Student: A lysine on this target, a YlxR family protein from Chloroflexota, sits against a cluster of aspartates from a nanobody binder.

The target is MAKKGRRKHIPQRTCVVCRRIFPKREVNRIVRSPEGEVHYDPTGKAPGRGAYLCNDIACWEKAVTGNFLDRALKTKLTPAQRAALQEELERRKALPGQTSRSG

The starting nanobody is QVQLQESGGGLVQAGGSLRLSCAASGRTDSIEIAGWFRQAPGKEREFVATILWSDGSTYYTDSVKGRFTISRDNAKNTVYLQMNSLKPDDTAVYYCAADDILLGLEPNEGDYDYWGQGTQVTVSS

Predicted structure:
Amino acid sequence: MAKKGRRKHIPQRTCVVCRRIFPKREVNRIVRSPEGEVHYDPTGKAPGRGAYLCNDIACWEKAVTGNFLDRALKTKLTPAQRAALQEELERRKALPGQTSRSG
Amino acid sequence: QVQLQESGGGLVQAGGSLRLSCAASGRTDSIEIAGWFRQAPGKEREFVATILWSDGSTYYTDSVKGRFTISRDNAKNTVYLQMNSLKPDDTAVYYCAADDILLGLEPNEGDYDYWGQGTQVTVSS
Repeated sequence: MAKKGRRKHIPQRTCVVCRRIFPKREVNRIVRSPEGEVHYDPTGKAPGRGAYLCNDIACWEKAVTGNFLDRALKTKLTPAQRAALQEELERRKALPGQTSRSG
Repeated sequence: QVQLQESGGGLVQAGGSLRLSCAASGRTDSIEIAGWFRQAPGKEREFVATILWSDGSTYYTDSVKGRFTISRDNAKNTVYLQMNSLKPDDTAVYYCAADDILLGLEPNEGDYDYWGQGTQVTVSS
């Protein structure tokens, strides 16, 4: 196994549903802002507490319908916040290669 | 529900060593991860080291690898940071942090709920 060329460490995150570990760029951040708003953070840099989801659609479905995000973010998602995350899930299901367990 | 208190900071010459302690109290059985951050004057707080409660795995920022060691003593509910070969650039307020949810191996500072008040480390040339 060659180790050259990968001197810089990429921070790793845990998917809140499947508990597998991924490089930061391979997970999707859901953030609770300091003001208490919960939303999908495509930049990965929004201030607040993060919870992370891998690209597996099954993990997203469980996160949106269950309490994984509520526990990870230590808050209760409002119906509006949950609906917005449902919209993001639908966008991801429409992407090529996202409608199966290919990931 | 978890309280953290740092100790062990002080003034030390370059090349010297210090050992920081972070005593945890309260619901310490819920801790999943602990770590150290530091903040130099005029700079943002930066990650230093992490230790996972489950298996004792450790992670370090590049600038401290080989010089700093994070460890813990479960019987004392204490996390340590052994700092060797100290440099003036290591001067900062050092903060202990912990959380009861494993959000990552090197979580951002916003991902930790529990924080100490900090201990000053000053490294003179």

How do they meet?

Tutor: Through the binder's CDR3 loop, which includes positions 99 to 114, numbered sequentially along the chain. Its D99, D100 and D113 pair with that lysine, target K74, while L103 and L105 make backbone hydrogen bonds with target T14 and Q12. Every structure and binding change here is computed, not measured.

Student: Take G to W at position 104, N to E at 108 and G to T at 110. Gain, loss or neutral?

Tutor: A large predicted loss. N108 hydrogen-bonds to target R13 and both glycines skim the surface, but the variant has no reliable placement. Replacing glycines may crowd or stiffen the loop.

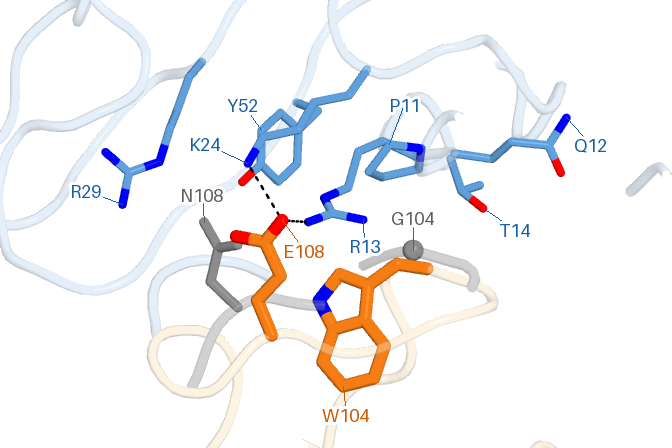
N108E and G104W near target Q12, R13 and K24, with old side chains gray, new ones orange and target residues blue. These views use one predicted model apiece and draw its polar contacts as dashes; the discussion ignores those that don't recur across predictions.

Student: Does L to Y at position 102, with E to N at 106 and N to D at 108, bind more tightly than the parent sequence?

Tutor: No, predicted binding is much weaker. D108 gains salt bridges with target R13 and K24, but hydrogen bonds disappear from positions 102, 106 and 105 to target R19, H9 and Q12 respectively. Those losses may outweigh the new charge pairing.

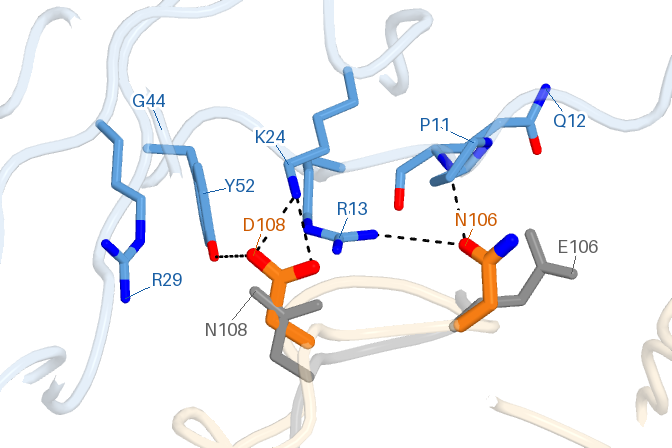
E106N and N108D near target P11, R13 and K24.

Student: How would you rate D to W at position 99, L to R at 102 and L to Y at 103?

Tutor: Very harmful, by prediction, with no dependable binding arrangement. Tryptophan cannot replace D99's salt bridges to target R49 and K74, and arginine adds positive charge where L102 meets target R19.

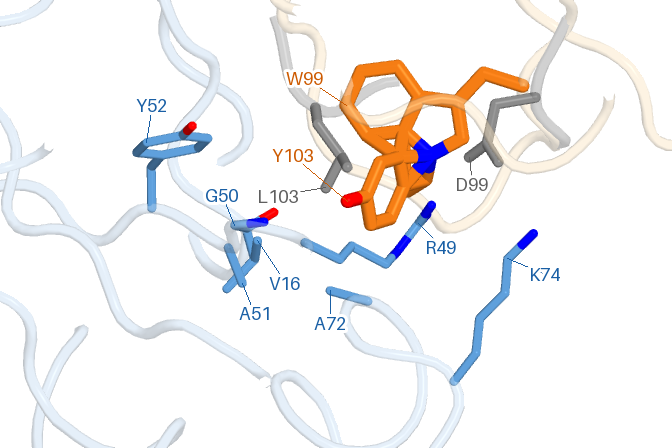
L103Y and D99W, laid onto the parent's pose, near target R49, Y52 and K74.

Student: Is the target bound less tightly after D to Q at position 100, I to Y at 101 and L to Y at 105?

Tutor: Yes, far less tightly in the model. Y101 adds contacts with target R71, but position 100's salt bridge to target K74 becomes a hydrogen bond, and position 105 loses its backbone pairing with target Q12. Extra aromatic surface apparently cannot compensate.

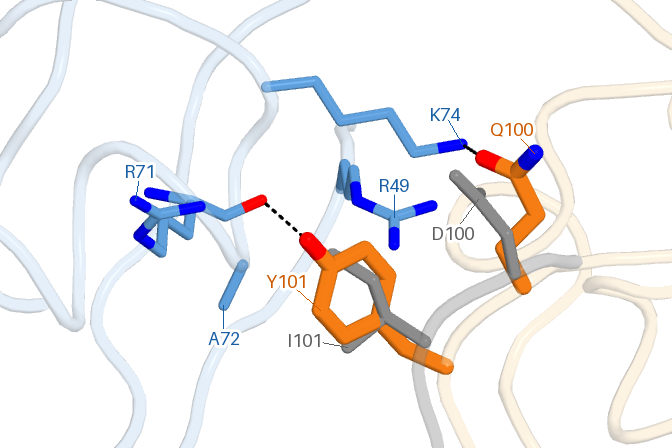
I101Y and D100Q near target R71, A72 and K74.

Student: How does binding shift with D to E at position 100, E to Q at 106 and N to E at 108?

Tutor: It is predicted to shift upward, making this the parent sequence. E100 keeps the bridge to target K74, and Q106 trades target H9 for hydrogen bonds with Q12. E108 turns a hydrogen bond into salt bridges with target R13 and K24. An acid plausibly suits that basic patch, though the mutations share the credit.

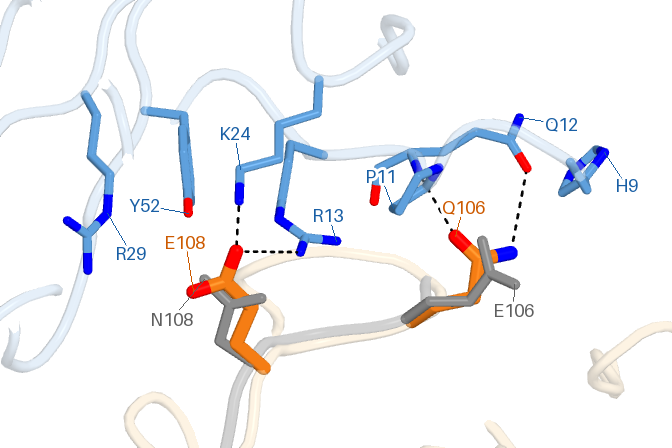
E106Q and N108E near target Q12, R13 and K24.

Student: How would you label G to M at position 104, Y to G at 112 and Y to W at 114?

Tutor: A large computed loss, without a credible pose. The original residues only graze the target, so contacts explain little. The loop's shape may depend on them.

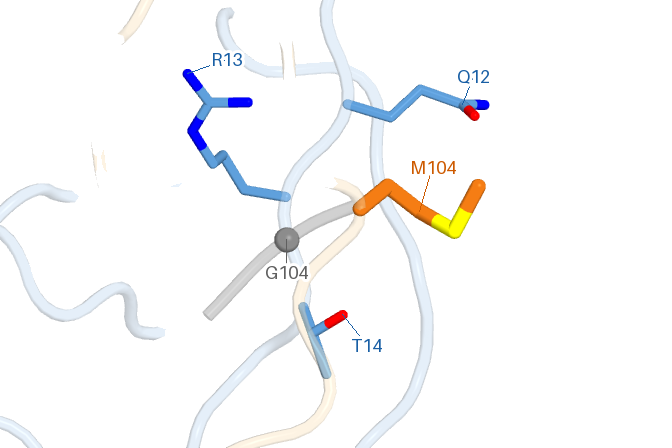
G104M near target Q12, R13 and T14.

Student: Does I to V at position 33, with L to D at 105, tighten binding?

Tutor: Yes, in the prediction, and both carry forward. Position 33, in CDR1, has no lasting target contact either way. D105 gives up leucine's packing on target I21, keeps the backbone pairing with Q12, and adds hydrogen bonds to H9 and Q12's backbone. Binder L103 moves from target R49 onto V16 and A51, and binder Y59 meets target H9. The loop seems to seat better.

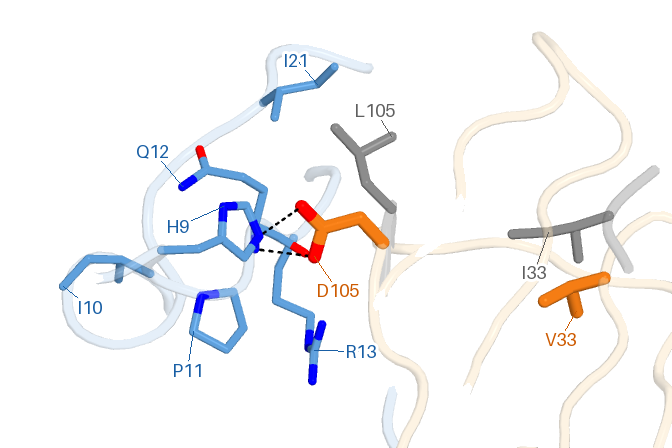
L105D and I33V, with target H9, P11, Q12 and I21.

Student: Rate L to P at position 103, Q to N at 106 and D to L at 113.

Tutor: Most likely very harmful; no convincing complex is predicted. Proline lacks the backbone NH that L103 can offer target T14, and leucine cannot reproduce D113's salt bridges to target R49 and K74. Either could matter.

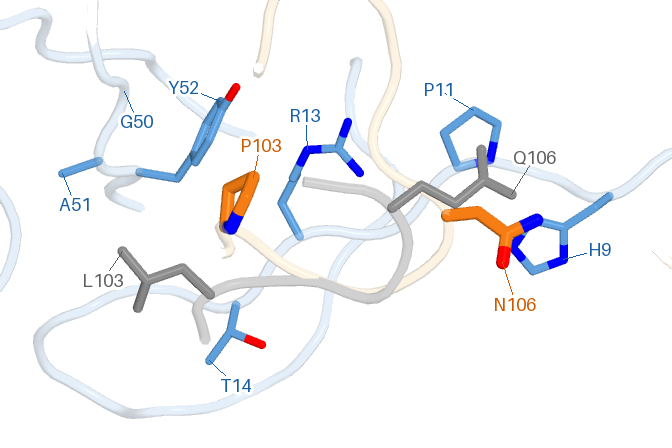
L103P and Q106N near target R13, T14 and Y52.

Student: Will E to A at position 100, L to I at 103 and E to Q at 108 loosen the grip?

Tutor: Yes, the modelled grip is much looser. A100 loses target K74, and Q108 makes hydrogen bonds where there were salt bridges. I103 keeps target T14 and Y52 but misses V16 and A51, perhaps because it branches closer to the backbone.

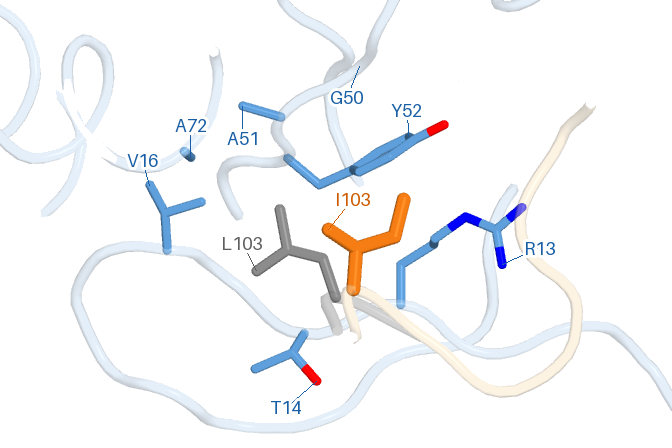
L103I near target T14, V16, A51 and Y52.

Student: Which way does binding move with G to S at position 104 and E to Q at 108?

Tutor: Downward, as computed. S104 gains a hydrogen bond to target R13, but binder Q106 loses its own, and Q108 gives up the bridges to target R13 and K24. Lost charge pairing is a plausible cause.

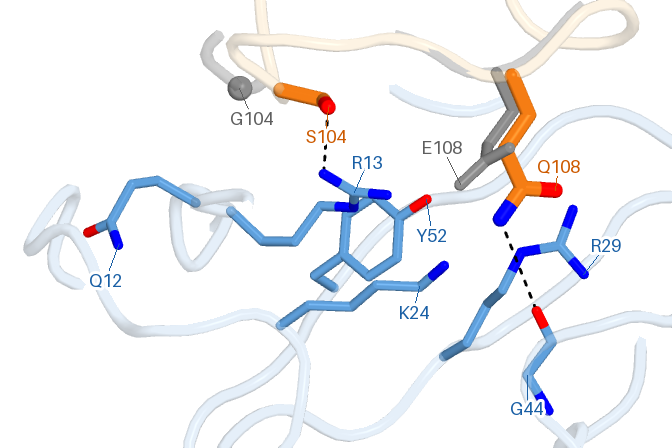
E108Q and G104S near target R13, K24 and R29.

Student: Is D to Q at position 99, D to E at 105 and D to T at 113 a gain, a loss or neutral?

Tutor: A large predicted loss, with no trustworthy pose. Both acids that pair with target R49 and K74 become neutral, so this step says little about glutamate at 105 alone.

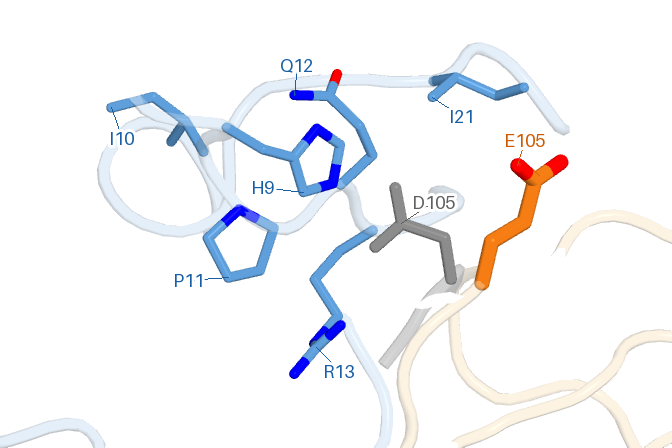
D105E, laid onto the parent's pose, near target H9, P11 and Q12.

Student: Do L to E at position 103 and D to Q at 113 give tighter binding?

Tutor: No, expected binding is far weaker, and the placement is uncertain. Glutamate probably suits L103's greasy spot on target V16, A51 and Y52 poorly, while glutamine removes the charge facing target R49 and K74.

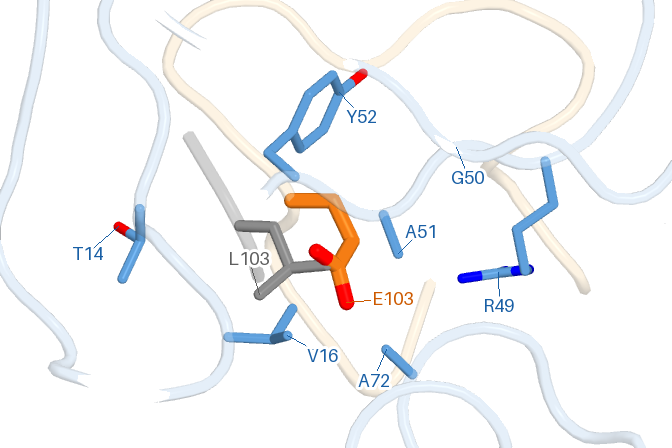
L103E, laid onto the parent's pose, near target V16, A51 and Y52.

Student: What is your rating for Y to S at position 59 and D to Y at 105?

Tutor: Strongly harmful, the model suggests. S59, in CDR2, scarcely reaches target H9, where tyrosine packs. Y105 keeps the backbone pairing with target Q12 but loses the hydrogen bond to H9. Loosening that histidine from both sides may be the cost.

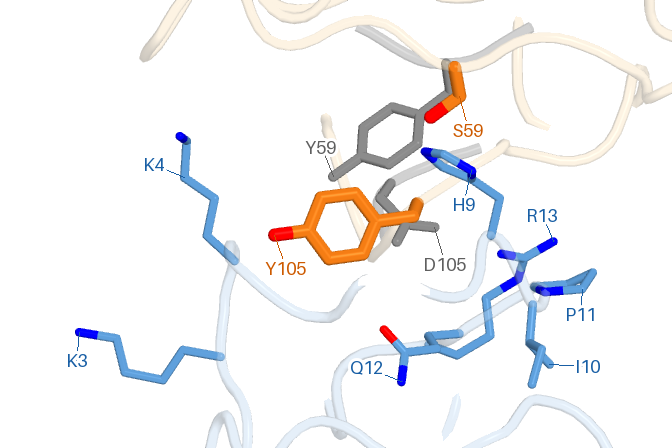
D105Y and Y59S near target H9, P11 and Q12.

Student: Is the target held less tightly after D to T at position 105 and Y to L at 112?

Tutor: Yes, less tightly by prediction. Position 112 stays marginal, and T105 retains only the backbone pairing with target Q12. Binder Y59 leaves target H9, and binder L103 leaves target V16 and A51, hinting that aspartate helps seat the loop.

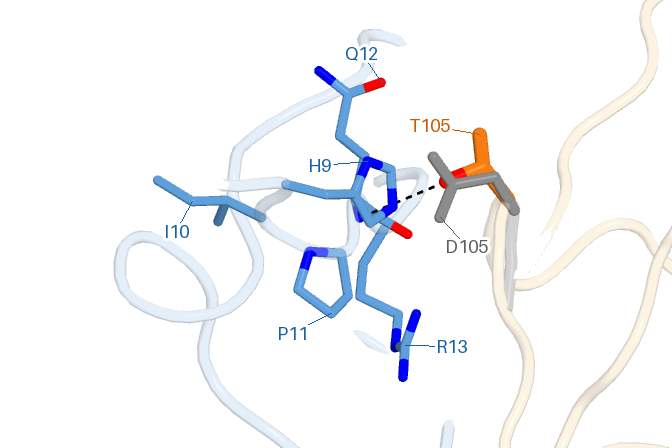
D105T near target H9, P11 and Q12.

Student: Does binding shift with E to K at position 32, S to R at 54 and L to N at 102?

Tutor: The prediction shifts upward, and this becomes the parent sequence. Position 32 in CDR1 stays clear of the target, R54 in CDR2 newly brushes target I21, and N102, like the leucine, just grazes target R19. These contacts don't explain the gain.

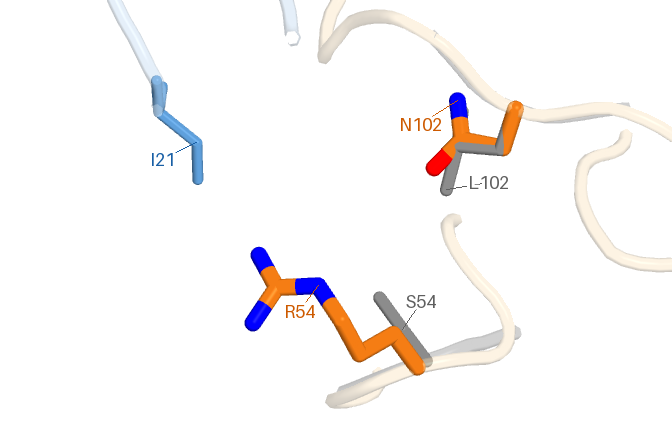
L102N and S54R, with target I21.

Student: And the label for I to V at position 101, N to L at 102 and G to A at 110?

Tutor: A large modelled loss. The shorter V101 loses snug contact with target A72 and K74, and L102 drifts from target R19. A110 meets target G48, but binder L103 loses target V16, A51 and Y52, suggesting a displaced loop.

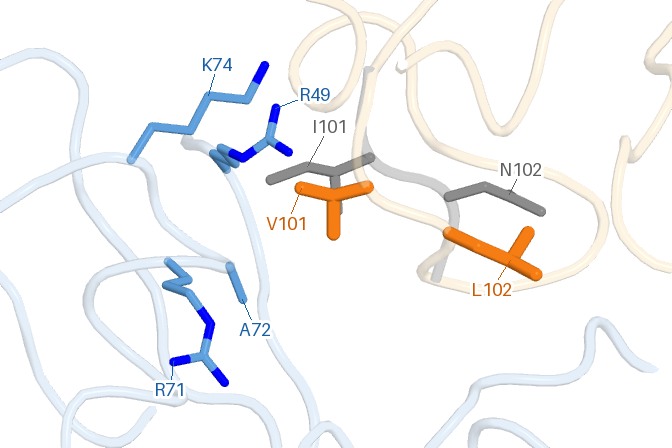
I101V and N102L, with target R71, A72 and K74.

Student: Which design comes out best?

Tutor: The parent sequence from that step, predicted to bind far better than the start, with a confident interface.

Its sequence is QVQLQESGGGLVQAGGSLRLSCAASGRTDSIKVAGWFRQAPGKEREFVATILWRDGSTYYTDSVKGRFTISRDNAKNTVYLQMNSLKPDDTAVYYCAADEINLGDQPEEGDYDYWGQGTQVTVSS

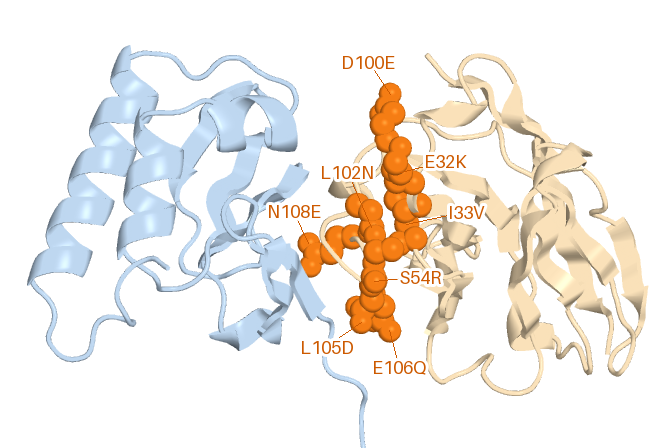
The final complex, target pale blue and binder pale orange, with side chains that differ from the start as orange spheres.

Student: So what does this target want?

Tutor: The predictions favor acids facing its basic patches: binder D99 and D113 against target R49 and K74, E100 against K74, and E108 against R13, K24 and R29. They favor binder I101 on target A72 and K74, and binder L103 on target V16, A51 and Y52, with its backbone paired to T14. Binder D105 and Y59 hold target H9, D105 also pairs with Q12's backbone, and binder Q106 and D111 hydrogen-bond with target R13 and with R49 and G50, respectively. They disfavor neutralizing those salt bridges, replacing L103 or D105, and enlarging the binder's G104 or G110, though each of those mutations is seen only in combination.